The surface covered by this antibody runs from a β-sheet onto the loops beside it. On the strands, Val16, Leu56, Val65 and Ile67 form a greasy patch, with Arg58, Lys68 and Lys69 adding long, positively charged side chains. Next to the patch, the loop from Asp17 to Gln22 presents Leu19 and Gly20, and a second loop contributes Pro51 and Ser52. The target is the FlgD/Vpr Ig-like domain-containing protein, a bacterial protein of which the sequence here may be a single domain.

Target sequence: MEYDLSRSDVVSLTVVDLLGRQVRTLVFATQEPGRYMMVWDARDDAGQNLPSGMYLYRLRTGSSVLIKKMTLLK

The binder is an antibody Fv, a heavy-chain variable domain (H:) paired with a light-chain one (L:). Residues with either prefix belong to the binder; those without belong to the target. Numbering is sequential along each chain, not an antibody scheme.

Starting design: VH: EVKLLESGPGLVQPSQTLSLTCTVSGFSPTFHIDSWVRQPPGKGLEWIAAIVEDVVFGYNSALKSRLSINRDTSKSQVFLKMNSLQTEDTAIYFCTRLDIKSIRKYWGPGTMVTVSS VL: DIQMTQSPPSLSASLGDKVTITCQASQDVSIFLAWYQQKPGKAPRQLIRYISTLALGTPSRFSGSGSGRDFSFSISNVASEDIASYYCLQLSGNGTFGAGTKLEIK

Predicted structure:
């Protein structure tokens, strides 16, 4: 997951599955302007491996929300 | 307290375009996934499409070429458009919403669409 | 899309019976399997998600099991309010419902 910030903002980057479970928080912090790259290790917040399937990255910044689909193959 | 309500044309003719609206009330602005599901009379459920925020998650592959799902966050509405209607598209159309935070799935009562010449 | 083969298409049971419904996926759907109940004239209701997790308000006499491609749904101690159609749904990708199972009470 790559994203650009044009201004300093509170960033929340989470991973959810299609049945509604939020499985991982990747970022929850104030970030300065710049380009960011986050690599998800296919693990939940407890460190457990997640099964293959479709997942969604949810990036929330200030008033903006961006969604990206990803397929986890194992 | 959360209510979903589908609205649509009722009766339409073959080859016309179906436009359905799902209006959601009583829902606080949380992360959610919206979907459309249909059910032909006397038959089973068929998943049609889903949208997450402003991003189309996917369409039923058999229907994809005829479908468009969109939403208007300012009015809390989700739209389904289906081109080139056929009589086999006659069904009750349901909208659903999955609230990610509560992990609750809400359903509208459905709206009947009849495609008949 | 993934095909879901649900059986049987209908069941007739007596009060207090245990009934079992199966779904088989055309490919591995992992844990992304839910079960729905639809009473006549009503919208569907989710009973079970993630194969075996009861949704809020689902009585404990409902259960689910299975893995990968093969899944089962059971009702123990069938009651008159269980007259409904039941559907599996996979959501490992684009959704697919099974064809449904109509449960009738003798």
């Amino acid at each position: 997951m790559e994203y650009d910030l044009s201004r300093s903002d509170v960033v929340s980057l989470t991973v959810v599955d299609l049945l509604g479970r939020q499985v991982r928080t990747l970022v929850f912090a104030t970030q300065e302007p710049g380009r960011y790259m986050m690599v998800w290790d296919a693990r939940d917040d407890a460190g457990q491996n997640l099964p293959s399937g479709m997942y969604l990255y949810r990036l929330r910044t200030g008033s903006s929300v961006l969604i990206k689909k990803m397929t986890l193959l194992k | 307290e959360v209510k979903l309500l589908e609205s649509g044309p009722g009766l339409v003719q073959p080859s016309q375009t179906l436009s359905l609206t799902c209006t959601v009330s009583g829902f606080s602005p949380t992360f959610h996934i919206d979907s459309w599901v249909r059910q032909p009379p006397g038959k089973g459920l068929e998943w049609i499409a889903a949208i997450v925020e402003d991003v189309v998650f996917g369409y039923n592959s058999a229907l994809k070429s005829r479908l468009s799902i969109n939403r208007d966050t300012s009015k809390s509405q989700v739209f389904l458009k289906m081109n080139s209607l056929q009589t086999e598209d006659t069904a009750i159309y349901f909208c659903t919403r999955l609230d990610i935070k509560s992990i609750r799935k809400y359903w509208g009562p459905g709206t009947m669409v009849t495609v008949s010449s | 899309d993934i095909q879901m083969t649900q059986s049987p298409p209908s069941l007739s049971a007596s009060l207090g019976d245990k009934v079992t419904i199966t779904c088989q996926a055309s490919q591995d759907v992992s844990i992304f399997l839910a079960w729905y109940q639809q009473k006549p004239g009503k919208a569907p209701r989710q009973l079970i998600r993630y194969i075996s997790t009861l949704a809020l308000g689902t009585p404990s006499r409902f259960s689910g099991s299975g893995s990968g491609r093969d899944f089962s749904f059971s009702i123990s101690n069938v009651a008159s309010e269980d007259i409904a159609s039941y559907y599996c749904l996979q959501l490992s990708g684009n959704g697919t419902f099974g064809a449904g199972t109509k449960l009738e009470i003798k």

The structures and the outcomes described here were computed, not measured in the laboratory. In the starting model, the heavy chain lay mostly over the strands and the light chain mostly over Asp17, Leu19 and Pro51. Each new design was compared with the best design so far.

## Design 1: H:V55L

This mutation in CDR-H2 improved predicted binding, and it was carried forward. H:Val55 had packed on Ile67 alone. H:Leu55 kept that contact and added Lys68 and Lys69, while H:Ile100 in CDR-H3 gained packing on Val16. The larger leucine probably covered more of the strand, including the greasy stems of the lysines.

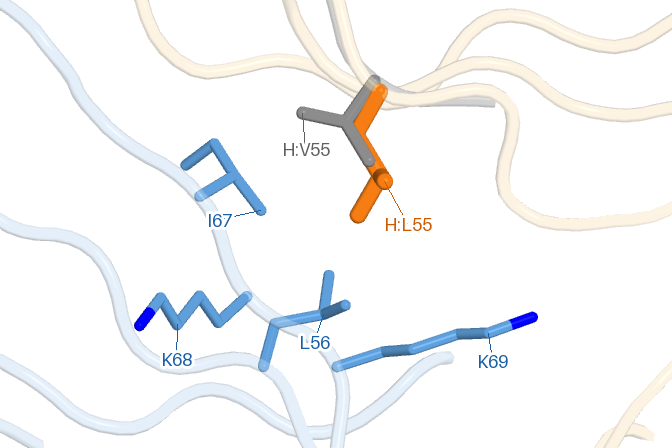
Close-up of H:V55L, with the old side chain in gray, the new one in orange and target residues Leu56, Ile67, Lys68 and Lys69 in blue. Here and below, any dashes link polar atoms that lie close in one sampled model; the text follows the consensus of the predictions, so the two can differ.

## Design 2: H:F31Q

Predicted binding was strongly reduced by this CDR-H1 mutation, so the best design so far stayed in place. H:Phe31 had packed on Val16, Arg58 and Ile67. With H:Gln31, the model did not settle on a trustworthy placement, so no new contacts can be read. The likely problem was the loss of a broad aromatic ring from a largely greasy patch, where a polar amide is a poor substitute.

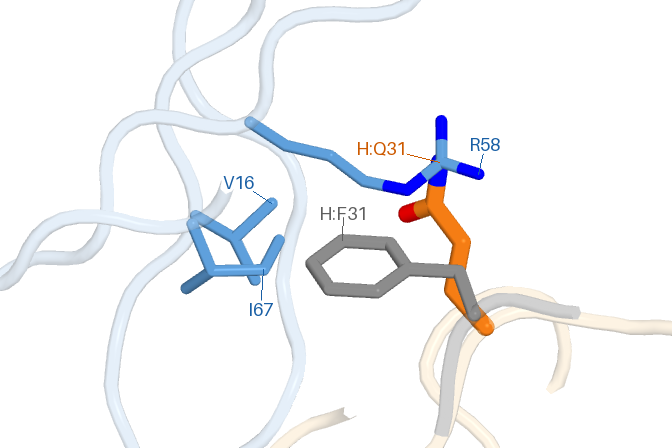
Close-up of H:F31Q beside target residues Val16, Arg58 and Ile67.

## Design 3: L:F32R + L:Y50F

These two light-chain mutations, in CDR-L1 and CDR-L2, left predicted binding far lower, and neither was kept. L:Phe32 had packed on Asp17, Leu19, Pro51 and Tyr55. L:Tyr50 had packed on Asp17, Leu19 and Arg21, and its side chain had hydrogen-bonded to Asp17 and to the backbone of Arg21. The new complex was not placed reliably. Phenylalanine lacks tyrosine's hydroxyl and so cannot make those side-chain hydrogen bonds, while arginine brings charge to a spot that had held an aromatic ring. Either change could have done the harm, and the pair does not show which.

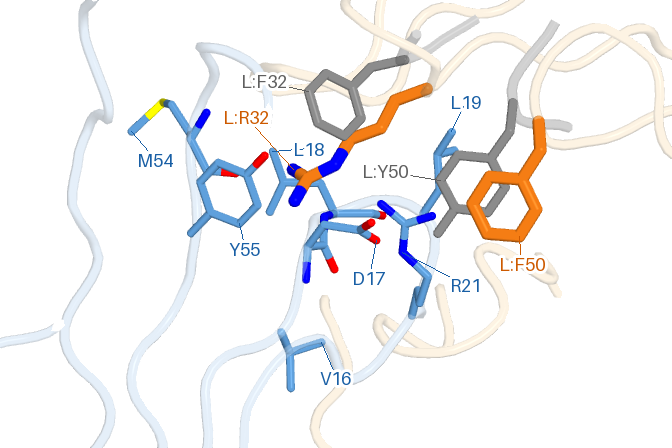
Close-up of L:F32R and L:Y50F laid onto the earlier design's pose, near target residues Asp17, Leu19, Arg21 and Tyr55.

## Design 4: H:I103R

Here predicted binding improved, and the mutation joined the best design so far. H:Ile103, in CDR-H3, had made only marginal contact with Leu19 and Gly20. H:Arg103 packed on Gly20. Arginine's longer side chain may simply have reached the loop better than isoleucine did.

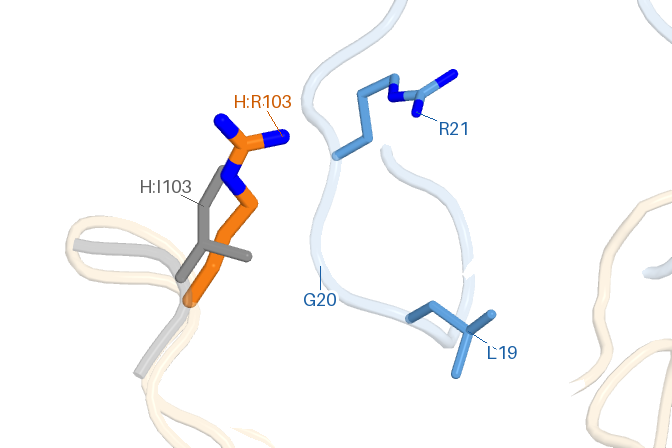
Close-up of H:I103R beside target residues Leu19, Gly20 and Arg21.

## Design 5: H:V52W + L:F32M

Together, these mutations in CDR-H2 and CDR-L1 reduced predicted binding and were dropped. H:Trp52 touched more of the target than H:Val52 had, adding Val16 and Arg58 to Leu56 and Ile67. But H:Phe31 lost its packing on Val16 and Ile67, and the backbone of H:Phe57 lost its hydrogen bond to Lys69. The bulky tryptophan may have displaced its neighbors. On the light chain, L:Met32 packed on Asp17, Leu18 and Leu19 but gave up Pro51 and Tyr55. The two effects cannot be separated.

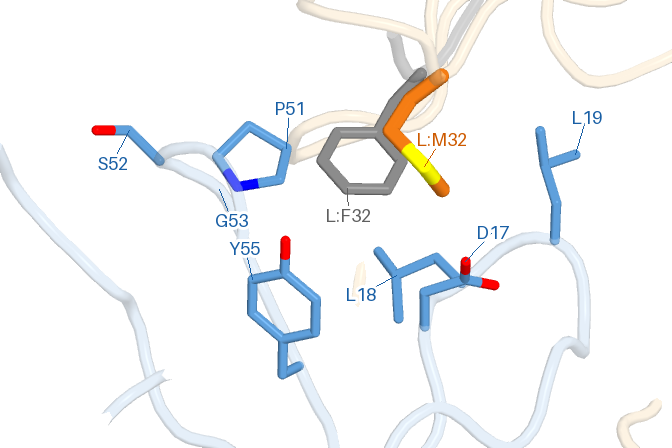
Close-up of L:F32M beside target residues Asp17, Leu19, Pro51 and Tyr55.

## Design 6: L:L33D + L:L91V

Predicted binding fell steeply with this pair, and the best design so far did not change. L:Leu33, in CDR-L1, had only grazed Leu19, while L:Leu91, in CDR-L3, had packed on it. The model gave no dependable position for either replacement. A negative charge from aspartate is an unlikely match for a leucine-rich spot, and valine is smaller than leucine, but the separate contributions remain unknown.

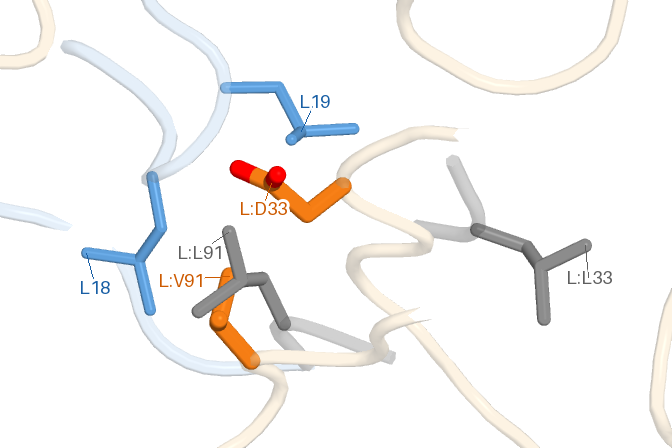
Close-up of L:L33D and L:L91V laid onto the earlier design's pose, near target residues Leu18 and Leu19.

## Design 7: H:L98Y + L:L91I

This combination of CDR-H3 and CDR-L3 mutations greatly reduced predicted binding and was set aside. The contacts alone would have suggested otherwise. H:Leu98 had packed on Leu19; H:Tyr98 packed on Leu19 and Gly20, and its side chain hydrogen-bonded to the backbone of Leu19. L:Ile91 kept Leu19 and added Leu18, and H:Leu55 gained Lys69. Nothing in this list explains the drop, a reminder that more contacts do not guarantee a better predicted interface.

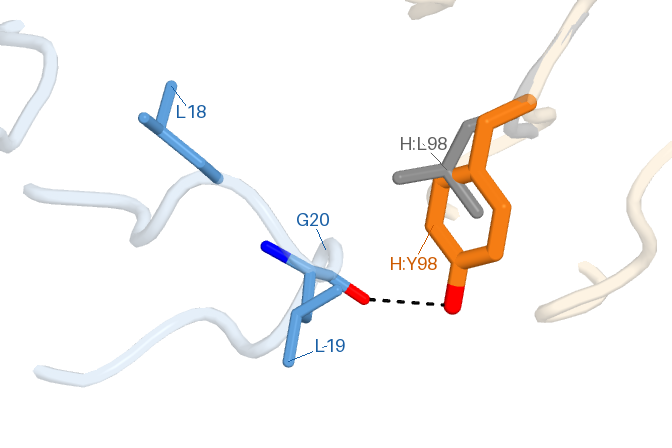
Close-up of H:L98Y beside target residues Leu18, Leu19 and Gly20.

## Design 8: H:L55V

Returning this CDR-H2 position to its original valine reduced predicted binding, so leucine stayed. H:Leu55 had packed on Ile67 and Lys68, whereas H:Val55 held only Ile67. Nearby, H:Phe57 lost its packing on Leu56. The result mirrors the first design and fits the same inference: the smaller side chain covers less of the strand.

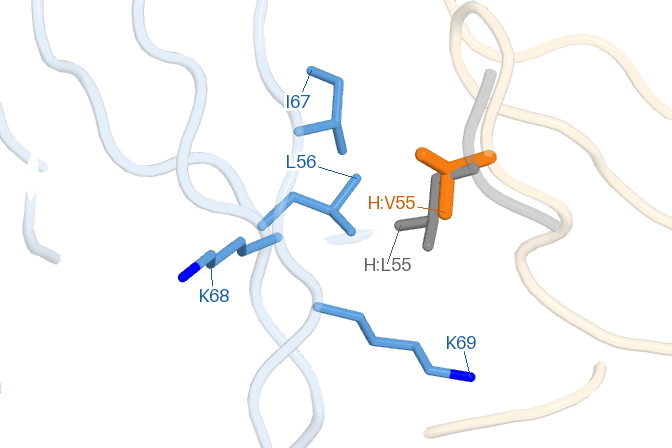
Close-up of H:L55V beside target residues Leu56, Ile67, Lys68 and Lys69.

## Design 9: H:F57W

Swapping one aromatic residue for a larger one in CDR-H2 reduced predicted binding, and phenylalanine was retained. H:Trp57 kept every contact of H:Phe57: packing on Leu18, Met54, Leu56 and Lys69, plus the backbone hydrogen bond to Lys69. The listed loss was elsewhere, where H:Val52 no longer packed on Ile67. Tryptophan's extra bulk may have disturbed the surrounding fit.

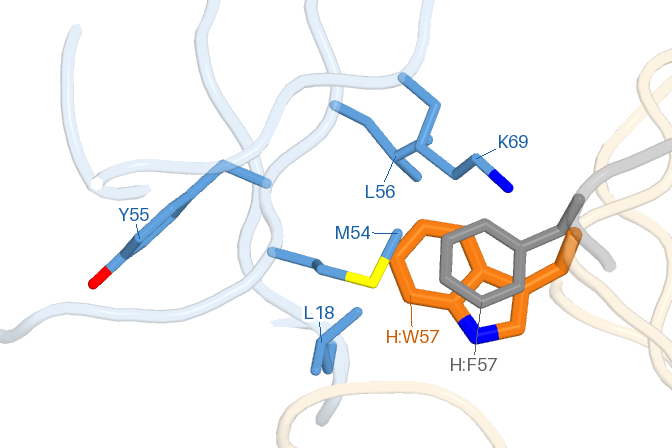
Close-up of H:F57W beside target residues Leu18, Met54, Leu56 and Lys69.

## Design 10: H:L98V

Predicted binding was reduced by this single CDR-H3 mutation, which was not carried forward. H:Leu98 had packed on Leu19. H:Val98 made only faint contact with Leu18, Leu19 and Gly20. Valine is still greasy but smaller, so it probably filled the space against Leu19 less well.

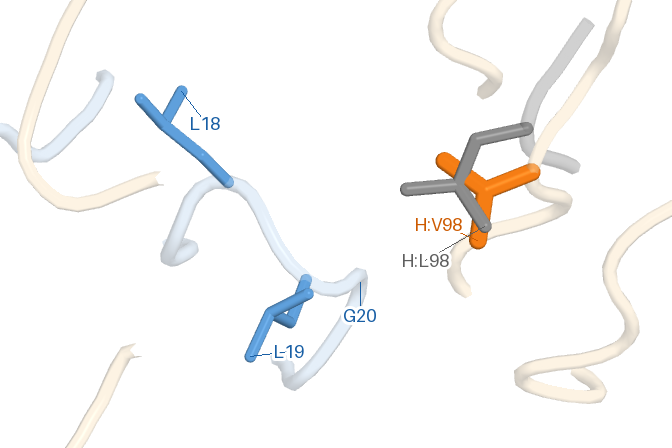
Close-up of H:L98V beside target residues Leu18, Leu19 and Gly20.

## Design 11: H:F57Q

This polar replacement in CDR-H2 caused a large reduction in predicted binding, leaving the best design so far as it was. H:Phe57 had packed on Leu18, Met54, Leu56 and Lys69 while its backbone hydrogen-bonded to Lys69. H:Gln57 had no reliable modelled placement. Glutamine lacks the aromatic ring and is a weak partner for the greasy side chains gathered here, which probably contributed.

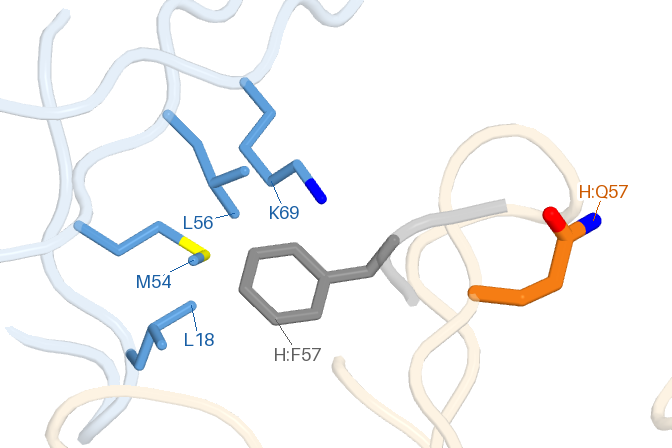
Close-up of H:F57Q beside target residues Leu18, Met54, Leu56 and Lys69.

## Design 12: H:L55N + H:L98A

With both mutations in place, predicted binding was far lower, and both leucines were kept. H:Leu55 had packed on Ile67 and Lys68, and H:Leu98 on Leu19. Neither H:Asn55 nor H:Ala98 could be placed with confidence. Asparagine is polar and alanine is small, so each plausibly gave up greasy contact, though the pair cannot divide the blame.

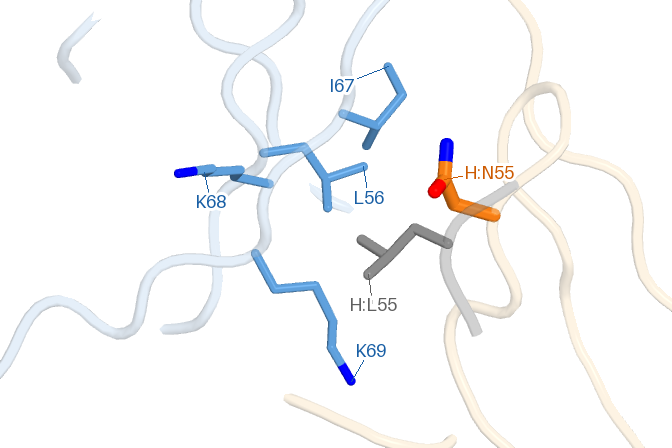
Close-up of H:L55N beside target residues Leu56, Ile67, Lys68 and Lys69.

## Design 13: H:F31W + H:D99I

Predicted binding improved with this CDR-H1 and CDR-H3 pair, which became part of the best design so far. H:Trp31 packed on the same residues as H:Phe31: Val16, Arg58 and Ile67. Position H:99 had no steady target contact before or after. The visible gains were in the rest of CDR-H3: H:Lys101 formed a backbone-to-backbone hydrogen bond with Gly20 and packed on Gln22, and H:Arg103 packed on Arg21. Those contacts may underlie the improvement, but which mutation brought them about is unresolved.

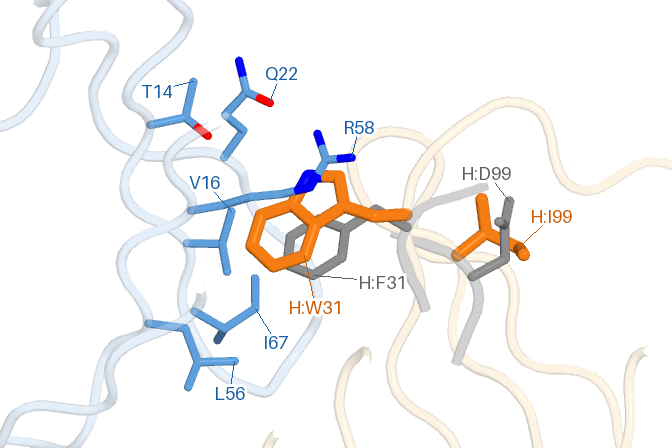
Close-up of H:F31W and H:D99I, with target residues Val16, Gln22, Arg58 and Ile67.

## Design 14: H:F57W

Tested again in the new background, this mutation strongly reduced predicted binding and was not adopted. As before, H:Trp57 preserved all of phenylalanine's own contacts. Around it, H:Ile33 lost Leu56, H:Val52 lost Ile67 and H:Lys101 lost Gln22. H:Leu55 gained Lys69 and L:Leu91 gained Leu18, without rescuing the prediction. Crowding by the larger ring is again a reasonable inference.

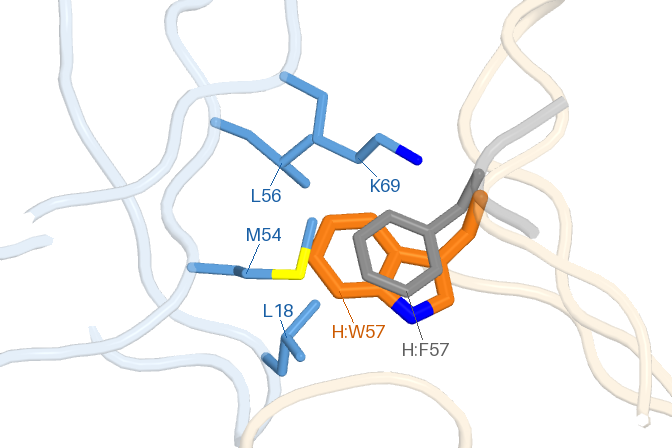
Close-up of H:F57W in the later background, beside target residues Leu18, Met54, Leu56 and Lys69.

## Design 15: H:F57L + H:I100H

These mutations together greatly reduced predicted binding, and neither was retained. H:Leu57 kept packing on Leu56 and the backbone hydrogen bond to Lys69, but lost packing on Leu18, Met54 and Lys69. H:Ile100 had packed on Val16 and Gly20; the H:His100 side chain instead hydrogen-bonded to the backbone of Gly20 and packed on Gln22. H:Trp31 also lost Ile67, while H:Ile33 and H:Val52 lost Leu56. New packing by H:Leu55 on Lys69 and L:Tyr50 on Arg21 did not compensate. Reduced greasy coverage is the likely theme, with the two mutations' shares unknown.

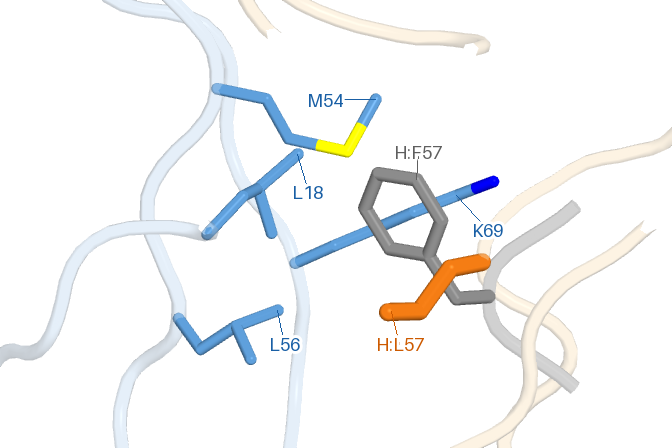
Close-up of H:F57L beside target residues Leu18, Met54, Leu56 and Lys69.

## Design 16: H:W31F + L:I31N

This pair, one mutation in CDR-H1 and one in CDR-L1, improved predicted binding and was carried forward. H:Phe31 returned with the same packing on Val16, Arg58 and Ile67. L:Ile31 had packed on Pro51, while L:Asn31 only skimmed Leu19 and Pro51. Next to it, the side chain of L:Ser30 gained a hydrogen bond to the backbone of Ser52; H:Lys101 lost its packing on Gln22. The new hydrogen bond may have helped, but the contributions of the two mutations cannot be told apart.

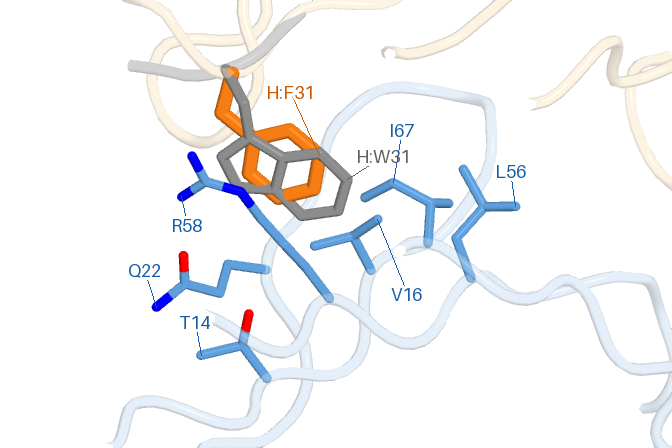
Close-up of H:W31F beside target residues Val16, Leu56, Arg58 and Ile67.

## Design 17: H:K101Q + L:G93W

Predicted binding was strongly reduced by these CDR-H3 and CDR-L3 mutations, so the best design so far stood. L:Gly93 had scarcely met Leu18 and Met54, whereas L:Trp93 packed on Ser52, Gly53, Met54, Thr71 and Leu73. The side chain of L:Ser92 also gained a hydrogen bond to the backbone of Ser52. Against this, H:Gln101 lost the backbone pairing with Gly20, H:Leu98 lost Gly20, and L:Ser30 lost its hydrogen bond to Ser52. Tryptophan's bulk may have shifted the established contacts, though the glutamine mutation could also have contributed.

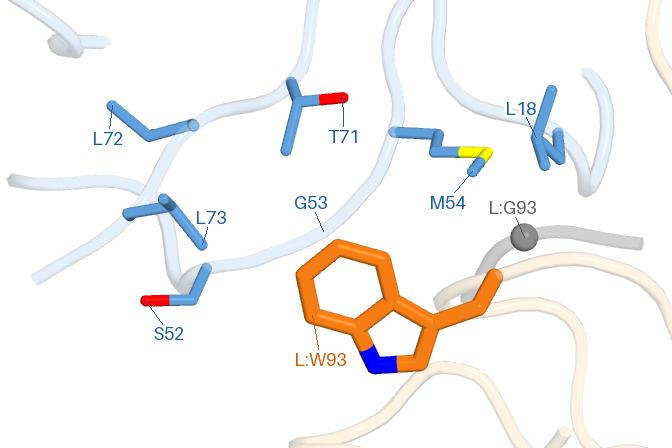
Close-up of L:G93W beside target residues Ser52, Gly53, Met54 and Leu73.

## The overall best and what this target wants

Design 16 finished as the overall best, with predicted binding far better than the starting design's. It differed from the start by H:V55L, H:D99I, H:I103R and L:I31N; H:31 was phenylalanine again.

Final design: VH: EVKLLESGPGLVQPSQTLSLTCTVSGFSPTFHIDSWVRQPPGKGLEWIAAIVEDLVFGYNSALKSRLSINRDTSKSQVFLKMNSLQTEDTAIYFCTRLIIKSRRKYWGPGTMVTVSS VL: DIQMTQSPPSLSASLGDKVTITCQASQDVSNFLAWYQQKPGKAPRQLIRYISTLALGTPSRFSGSGSGRDFSFSISNVASEDIASYYCLQLSGNGTFGAGTKLEIK

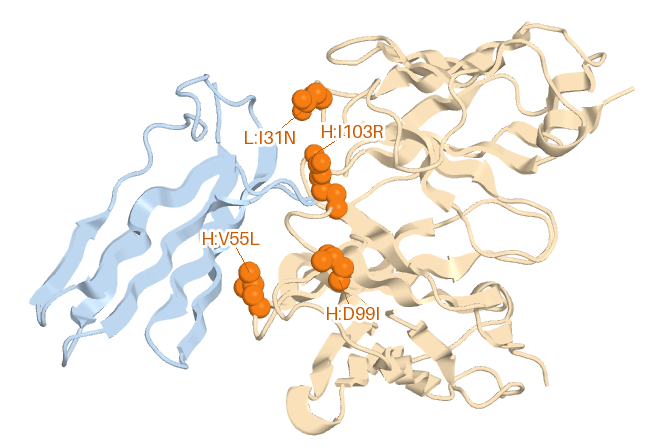
The whole final complex, with the target in pale blue, the binder in pale orange and the side chains that differ from the start as orange spheres.

Over the strands, the predictions favor greasy side chains of the right size. H:57 is the clearest case: phenylalanine suited Leu18, Met54, Leu56 and Lys69, while tryptophan and glutamine each did worse alone. Leucine there also failed, but only alongside H:I100H. At H:55, leucine was preferred to valine in both directions, covering Ile67 and Lys68. H:31 favors an aromatic residue against Val16, Arg58 and Ile67; glutamine did badly, while the choice between phenylalanine and tryptophan was never isolated.

At the Leu19 and Gly20 loop, H:98 favors leucine over the smaller valine, and arginine at H:103 was preferred to isoleucine. On the light chain, L:Phe32 and L:Tyr50 are worth keeping for their contacts with Asp17, Leu19 and Arg21, as is L:Leu91 against Leu19, though these were only ever changed in pairs. The benefits of H:D99I and L:I31N are similarly uncertain.

What the predictions advise against is polar replacement of the aromatic residues at H:31 and H:57, and trimming the leucines at H:55 and H:98. Added bulk also deserves caution: tryptophan at H:57 kept its contacts yet lowered predicted binding, and tryptophans at H:52 and L:93 gained contacts within pairs that did worse. For this surface, a well-fitted set of contacts counted for more than a larger number of them.